# Substitutions in a minibinder against TsaE

The binder covered a surface of TsaE made up of β-strands, neighbouring loops and a short stretch of helix, with both hydrophobic and charged side chains. This tRNA threonylcarbamoyladenosine biosynthesis protein came from an unclassified Candidatus Peregrinibacteria organism. All complexes were predicted, and effects on binding were computed from them rather than measured.

Target sequence: MPILISHCTQQTFELGKQLGLKLKPGNLVCLYGDLGAGKTVLTQGIAAGLGIDPQKIKSPTFVFARDYPLKKGRFYHLDLYRIEGKVSWQGLGLEEILGNPENICVIEWADRIQDDLPKKRIEVRIEGRGEGKRKIVIK

Starting binder, 73 residues: GREAEIARLEGRLARLQARLQALIAQYEDADRRFKAGDPTVTRATLQSLLYQIVATFMQIGRTRWRLRKVREQ

This is the structural model for those sequences.
Amino acid sequence: MPILISHCTQQTFELGKQLGLKLKPGNLVCLYGDLGAGKTVLTQGIAAGLGIDPQKIKSPTFVFARDYPLKKGRFYHLDLYRIEGKVSWQGLGLEEILGNPENICVIEWADRIQDDLPKKRIEVRIEGRGEGKRKIVIK
Amino acid sequence: GREAEIARLEGRLARLQARLQALIAQYEDADRRFKAGDPTVTRATLQSLLYQIVATFMQIGRTRWRLRKVREQ
Repeated sequence: MPILISHCTQQTFELGKQLGLKLKPGNLVCLYGDLGAGKTVLTQGIAAGLGIDPQKIKSPTFVFARDYPLKKGRFYHLDLYRIEGKVSWQGLGLEEILGNPENICVIEWADRIQDDLPKKRIEVRIEGRGEGKRKIVIK
Repeated sequence: GREAEIARLEGRLARLQARLQALIAQYEDADRRFKAGDPTVTRATLQSLLYQIVATFMQIGRTRWRLRKVREQ
């Protein structure tokens, strides 16, 4: 289980870019970490690695759900920050979007739907360490 | 037939998109009123609207996928 240290925002972005370059259709990335830990910066990096303009990646205002075209399929960015408590999403077709072999998905605050996540997923935990540093664990 | 199914899915997609916009507008109004202290708007009100927004967004994604598959047949 790799543990990575990022020393600044640009390094967090670059780590995201390297992950994005490795992602394949069907992959799901679940981001965990406190507010301000760098999840959106990491997501901007992932988008850059997928060929999406990172400036188009914004923290959505409401449920924070946006999707972007890929060459085939779509990139889905969900930010569940505003969802309070753990909510069951059964019957919503979530698994059809998240497990779709043509899509790549990134979910911020994925613990809000932990019980409904597909078993096959990439988990990224990011923790602030002071002085702009981040501890990043990928499994 | 295939053309009728495409038209049905296109109609469903349009209705879902309109519903999503209406829900977003409802959430924005409710959030504004909640922050202003309107006692008829609660945290449960806001959470219900957020849930409906997410559900509608997912249904749009599923409908788009199905429409693409039918068109590619």

The binder's second helix made most of the contacts, while its first helix rested Y27 and E28 against target F62. Each design was made from, and compared with, the incumbent, the best design up to that point.

## Design 1: I53Q and V54D

The predicted effect of I53Q with V54D was strongly negative. Binder I53 had no stable contact, but V54 had rested on target W89, and the new design could not be placed reliably. Burying a carboxylate beside tryptophan was a plausible cause, although neither substitution was tested alone.

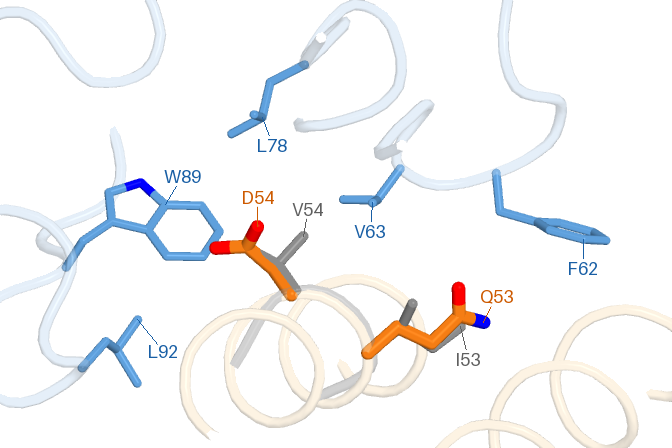
V54D and I53Q overlaid on the earlier pose near target F62 and W89, with old side chains gray, new ones orange and target residues blue. These views use one predicted model apiece and draw its polar contacts as dashes; the text counts only contacts that most of the models share.

## Design 2: L50E and R64W

L50E and R64W also had a strongly negative predicted effect. Binder L50 had touched target R82, and binder R64 had formed a salt bridge with target D67, which tryptophan cannot make. No dependable complex emerged to show which change mattered.

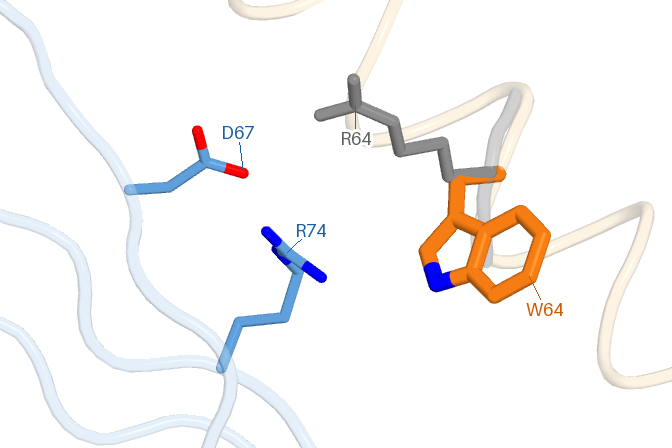
R64W overlaid on the earlier pose beside target D67 and R74.

## Design 3: E28M

For E28M, in the first helix, the predicted effect was neutral. Methionine gave up glutamate's contact with target F62, while binder Y27 gained a hydrogen bond to target R82, perhaps compensating. The starting design remained the incumbent.

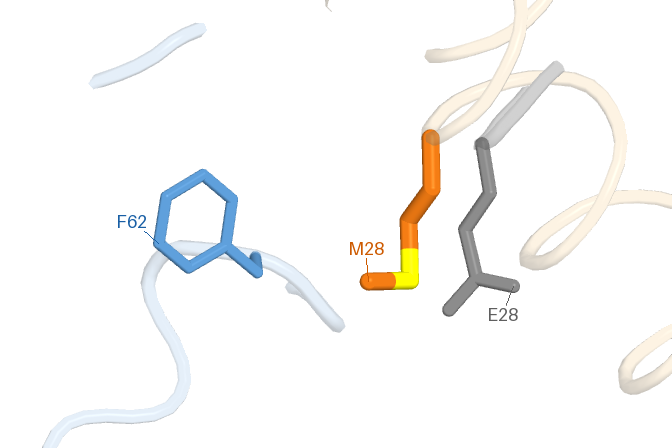
E28M beside target F62.

## Design 4: I53A and M58F

Together, I53A and M58F had a positive predicted effect, and both were carried forward. Phenylalanine kept methionine's contacts with target L78, L94 and I97 and added W89 and G93, suggesting that the ring filled this hydrophobic patch better. Position 53 made no stable contact either way, though its contribution was not isolated. Binder R66 also gained a salt bridge to target E96.

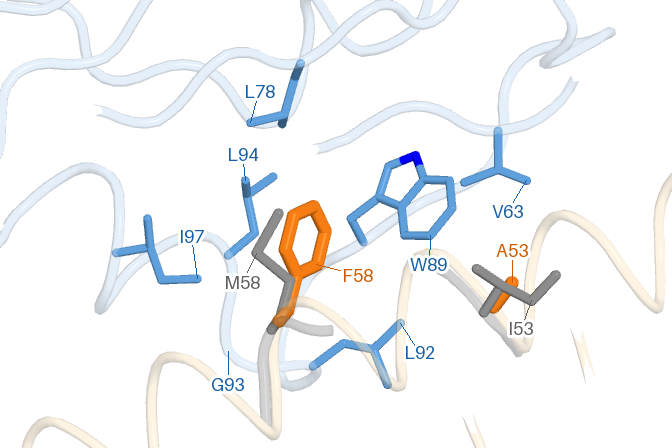
M58F and I53A with target L78, W89, L94 and I97.

## Design 5: E28I and F57N

The prediction for E28I with F57N was strongly negative. Binder E28 had touched target F62, and binder F57 had lain across target strand residues A65, R66, D67 and Y76. Small, polar asparagine probably covered these poorly, but the binder's placement was too uncertain to tell.

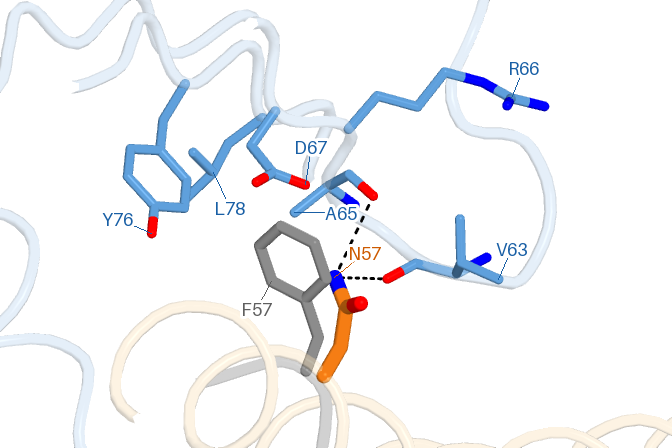
F57N near target A65, R66, D67 and Y76.

## Design 6: F57M and R62W

Combining F57M with R62W gave a large negative predicted effect. Of phenylalanine's target partners, methionine retained only A65. Tryptophan still touched target E96, but the salt bridges to it from binder R62 and R66 vanished. Lost packing and lost charge pairing may both have contributed.

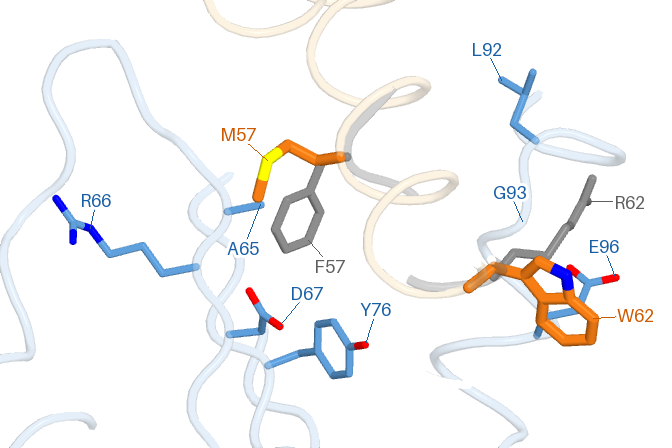
F57M and R62W with target A65, Y76 and E96.

## Design 7: R62D and R68P

R62D and R68P were negative in their predicted effect. Aspartate replaced the salt bridge to target E96 with a like-charge approach, and proline removed the bridge to target E102. Proline, lacking a backbone amide hydrogen, may also have strained the second helix.

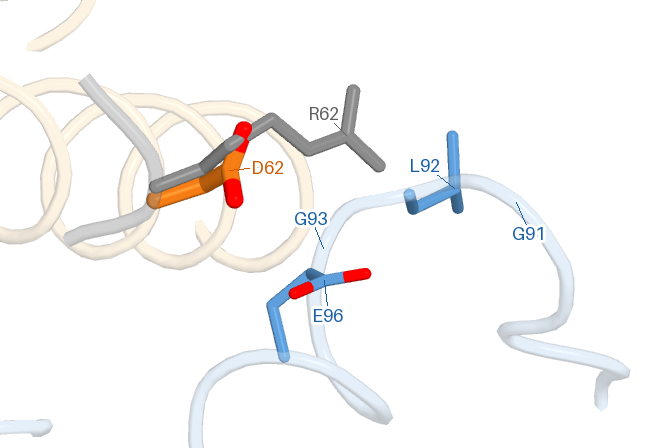
R62D near target G93 and E96.

## Design 8: Y51K and R64K

With Y51K and R64K, the predicted effect was neutral, and the incumbent stood. Binder K51 kept contact with target V87 and W89, exchanged L92 for I83, and hydrogen-bonded to the backbone of E84 instead of S88. Lysine's long hydrocarbon stem apparently stood in for the ring. Binder K64 preserved the bridge to target D67.

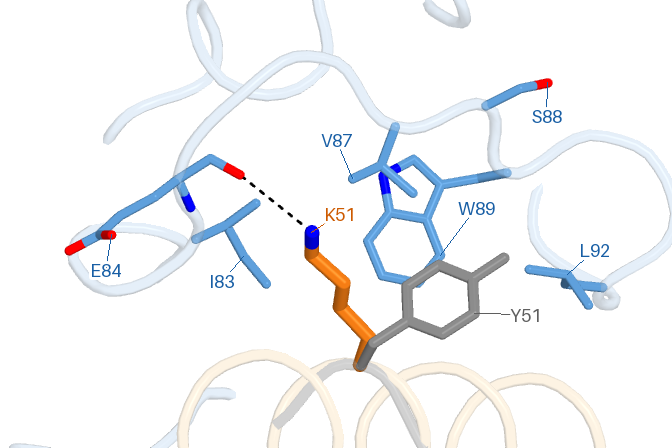
Y51K among target I83, E84, V87 and W89.

## Design 9: F57L

On its own, F57L had a negative predicted effect. Leucine reached target A65 but lost R66, D67 and Y76. Hydrophobicity alone therefore seemed insufficient here, with a broad, flat ring better suited to the strand surface.

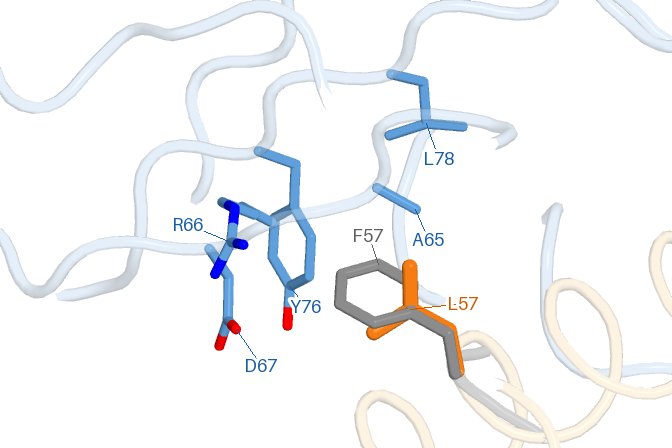
F57L with target A65, R66, D67 and Y76.

## Design 10: Q47Y and Y51S

A strongly negative predicted effect followed Q47Y and Y51S. Binder Q47 had hydrogen-bonded to the target backbone at R82 and E84, while binder Y51 had covered target V87, W89 and L92. Both sets of contacts may have been disrupted, but no trustworthy arrangement was obtained.

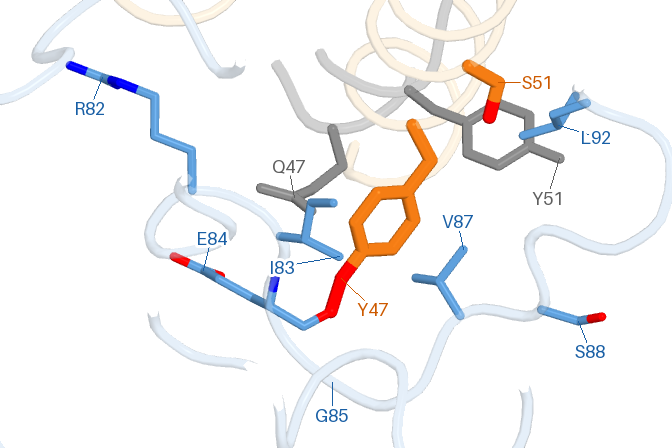
Q47Y and Y51S near target R82, E84, V87 and L92.

## Design 11: R64K

R64K alone was predicted to be neutral and was not adopted. Like arginine, lysine paired with target D67 while lying near the positive target R74, so either cation appeared adequate.

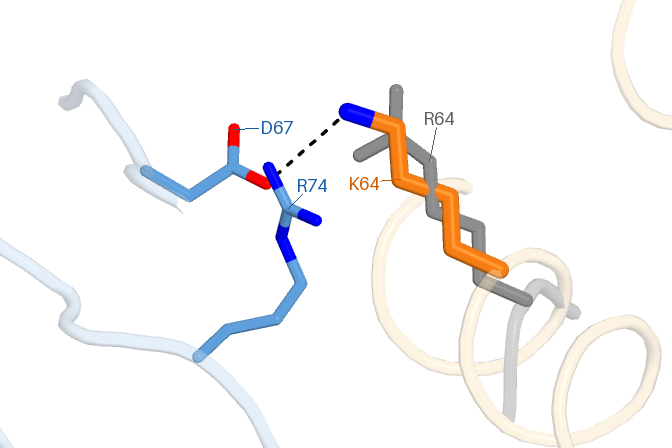
R64K beside target D67 and R74.

## Design 12: V54Y

The predicted effect of V54Y was positive, making this design the incumbent. Valine had touched only target W89. Tyrosine also reached target F64, A65, L80 and I83 and hydrogen-bonded to the backbone of F64 and D79. Filling this space apparently outweighed the contacts that binder Y51 and R66 lost.

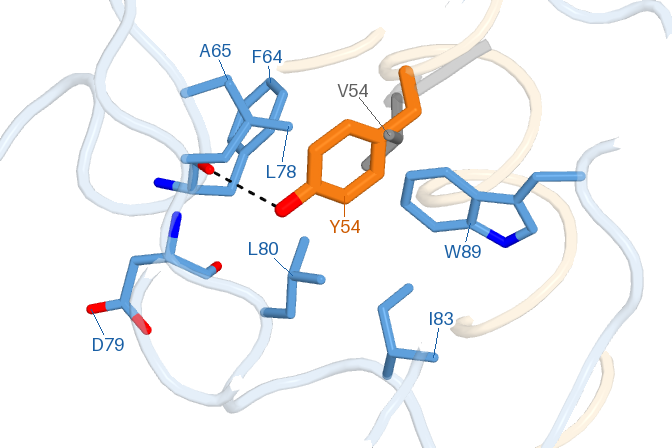
V54Y among target F64, D79, L80, I83 and W89.

## Design 13: Y54F and R64K

Y54F with R64K produced a positive predicted effect, and both were kept. Phenylalanine lost tyrosine's hydrogen bonds and its contact with target A65, but stayed against F64, L80, I83 and W89. Binder K64 retained arginine's contacts. Since R64K had been neutral earlier, Y54F was the likelier contributor, perhaps because the hydrogen bonds had not repaid the cost of burying a hydroxyl.

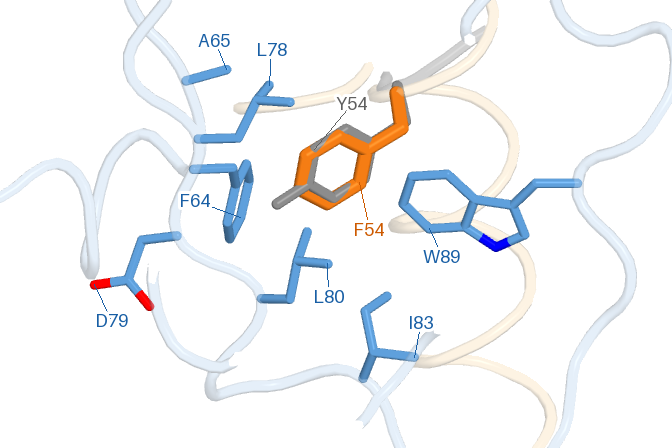
Y54F among target F64, L80, I83 and W89.

## Design 14: R68M

R68M had a neutral predicted effect, leaving the incumbent unchanged. Arginine had bridged to target E102 and hydrogen-bonded to the backbone of target K72, whereas methionine only grazed E102. These peripheral polar contacts seemed to add little.

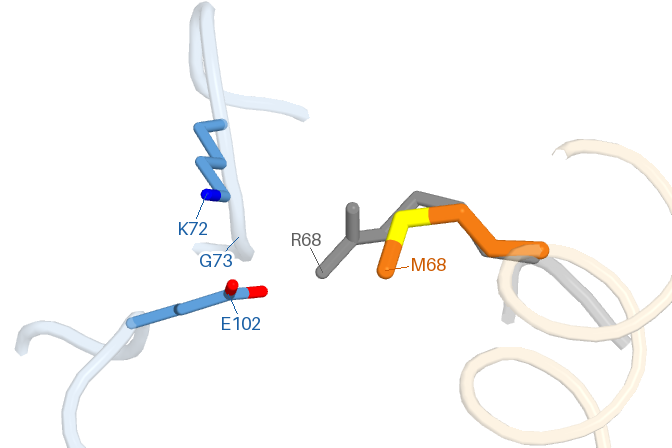
R68M near target K72 and E102.

## Design 15: L50A and F58L

For L50A with F58L, the predicted effect was negative. Alanine kept target F64 but lost R82 and I83, while leucine at 58 lost target L78 and I97. Both smaller side chains probably left the interface less well filled.

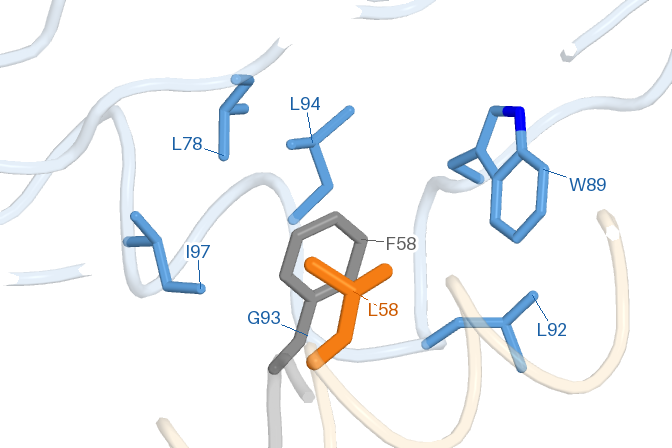
F58L with target L78, W89, L94 and I97.

## Design 16: F57Y and F58L

Pairing F57Y with F58L had a strongly negative predicted effect. Tyrosine hydrogen-bonded to target D67 but lost target R66 and L78. Binder K64 lost its bridge to that aspartate, possibly through competition with the hydroxyl. Leucine also gave up target L78, W89 and G93, so the cost could not be assigned to tyrosine alone.

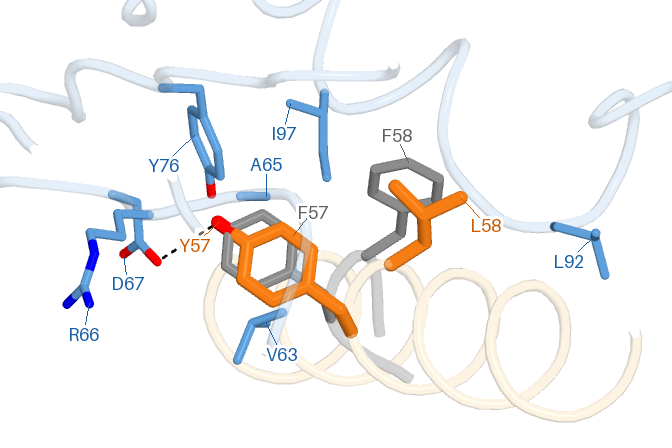
F58L and F57Y with target D67, Y76, L92 and I97.

## Design 17: Y51S and F57S

The predicted effect of Y51S and F57S was negative. Where the rings had made broad contact, binder S51 merely brushed target V87 and L92, and binder S57 scarcely reached target A65 and D67. The contacts did not clearly explain why the penalty was milder than in some other designs altering position 57.

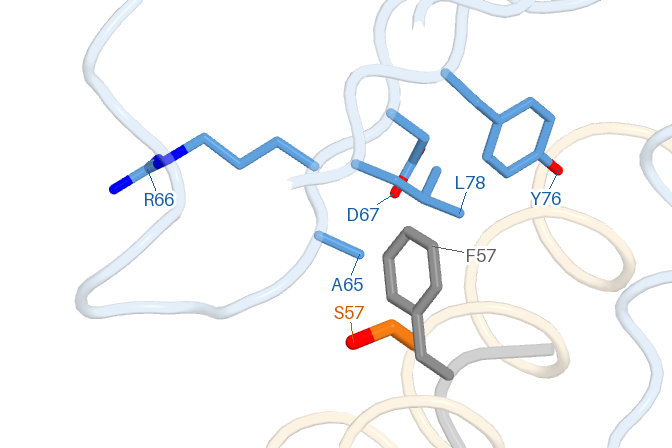
F57S near target A65, D67 and Y76.

## Design 18: Y51R and R68S

Y51R and R68S yielded a positive predicted effect, and both were retained. Arginine at 51 kept target V87 and L92 but lost W89. Serine gave up the bonds to target K72 and E102, and binder K69 came near the like-charged K72. These contacts did not explain the gain, and neither substitution was isolated.

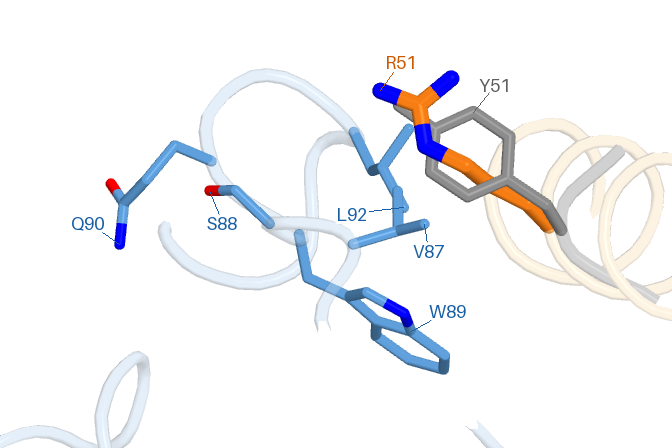
Y51R beside target V87, W89 and L92.

## The final design

Design 18 was the best overall, with a strongly positive predicted effect relative to the start. It carried Y51R, I53A, V54F, M58F, R64K and R68S.

Final sequence: GREAEIARLEGRLARLQARLQALIAQYEDADRRFKAGDPTVTRATLQSLLRQAFATFFQIGRTKWRLSKVREQ

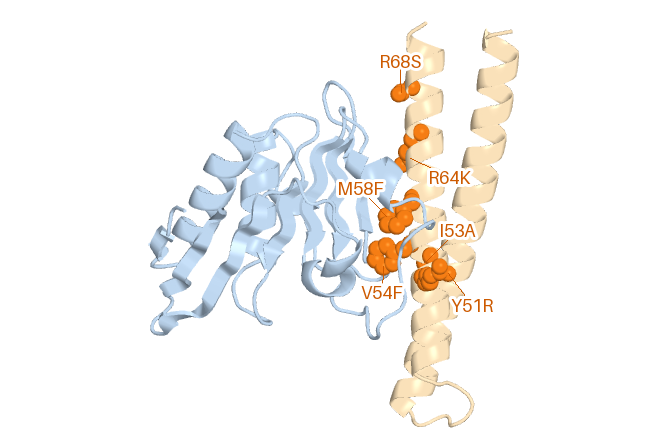
The final complex, with the target pale blue, the binder pale orange and side chains differing from the start as orange spheres.

## What the target wants from a binder

The predictions favored a helix presenting three phenylalanines: binder F54 against target F64, L80, I83 and W89; binder F57 across the strands at target A65 and Y76; and binder F58 against target L78, W89, L94 and I97.

Around this core, the favored designs kept Q47 for backbone hydrogen bonds, L50 for packing, R62 opposite target E96, and lysine or arginine at 64 opposite target D67. Support for the first three came only from paired substitutions. Position 51 accommodated tyrosine, lysine or arginine, all long enough to reach the target loop, while positions 53 and 68 tolerated small residues.

The predictions disfavored every design that replaced F57, even with tyrosine. They also disfavored designs containing acidic residues at 50, 54 or 62, serine at 51, leucine at 58, tryptophan at 62 or 64, or proline at 68, although each of these came with a second substitution.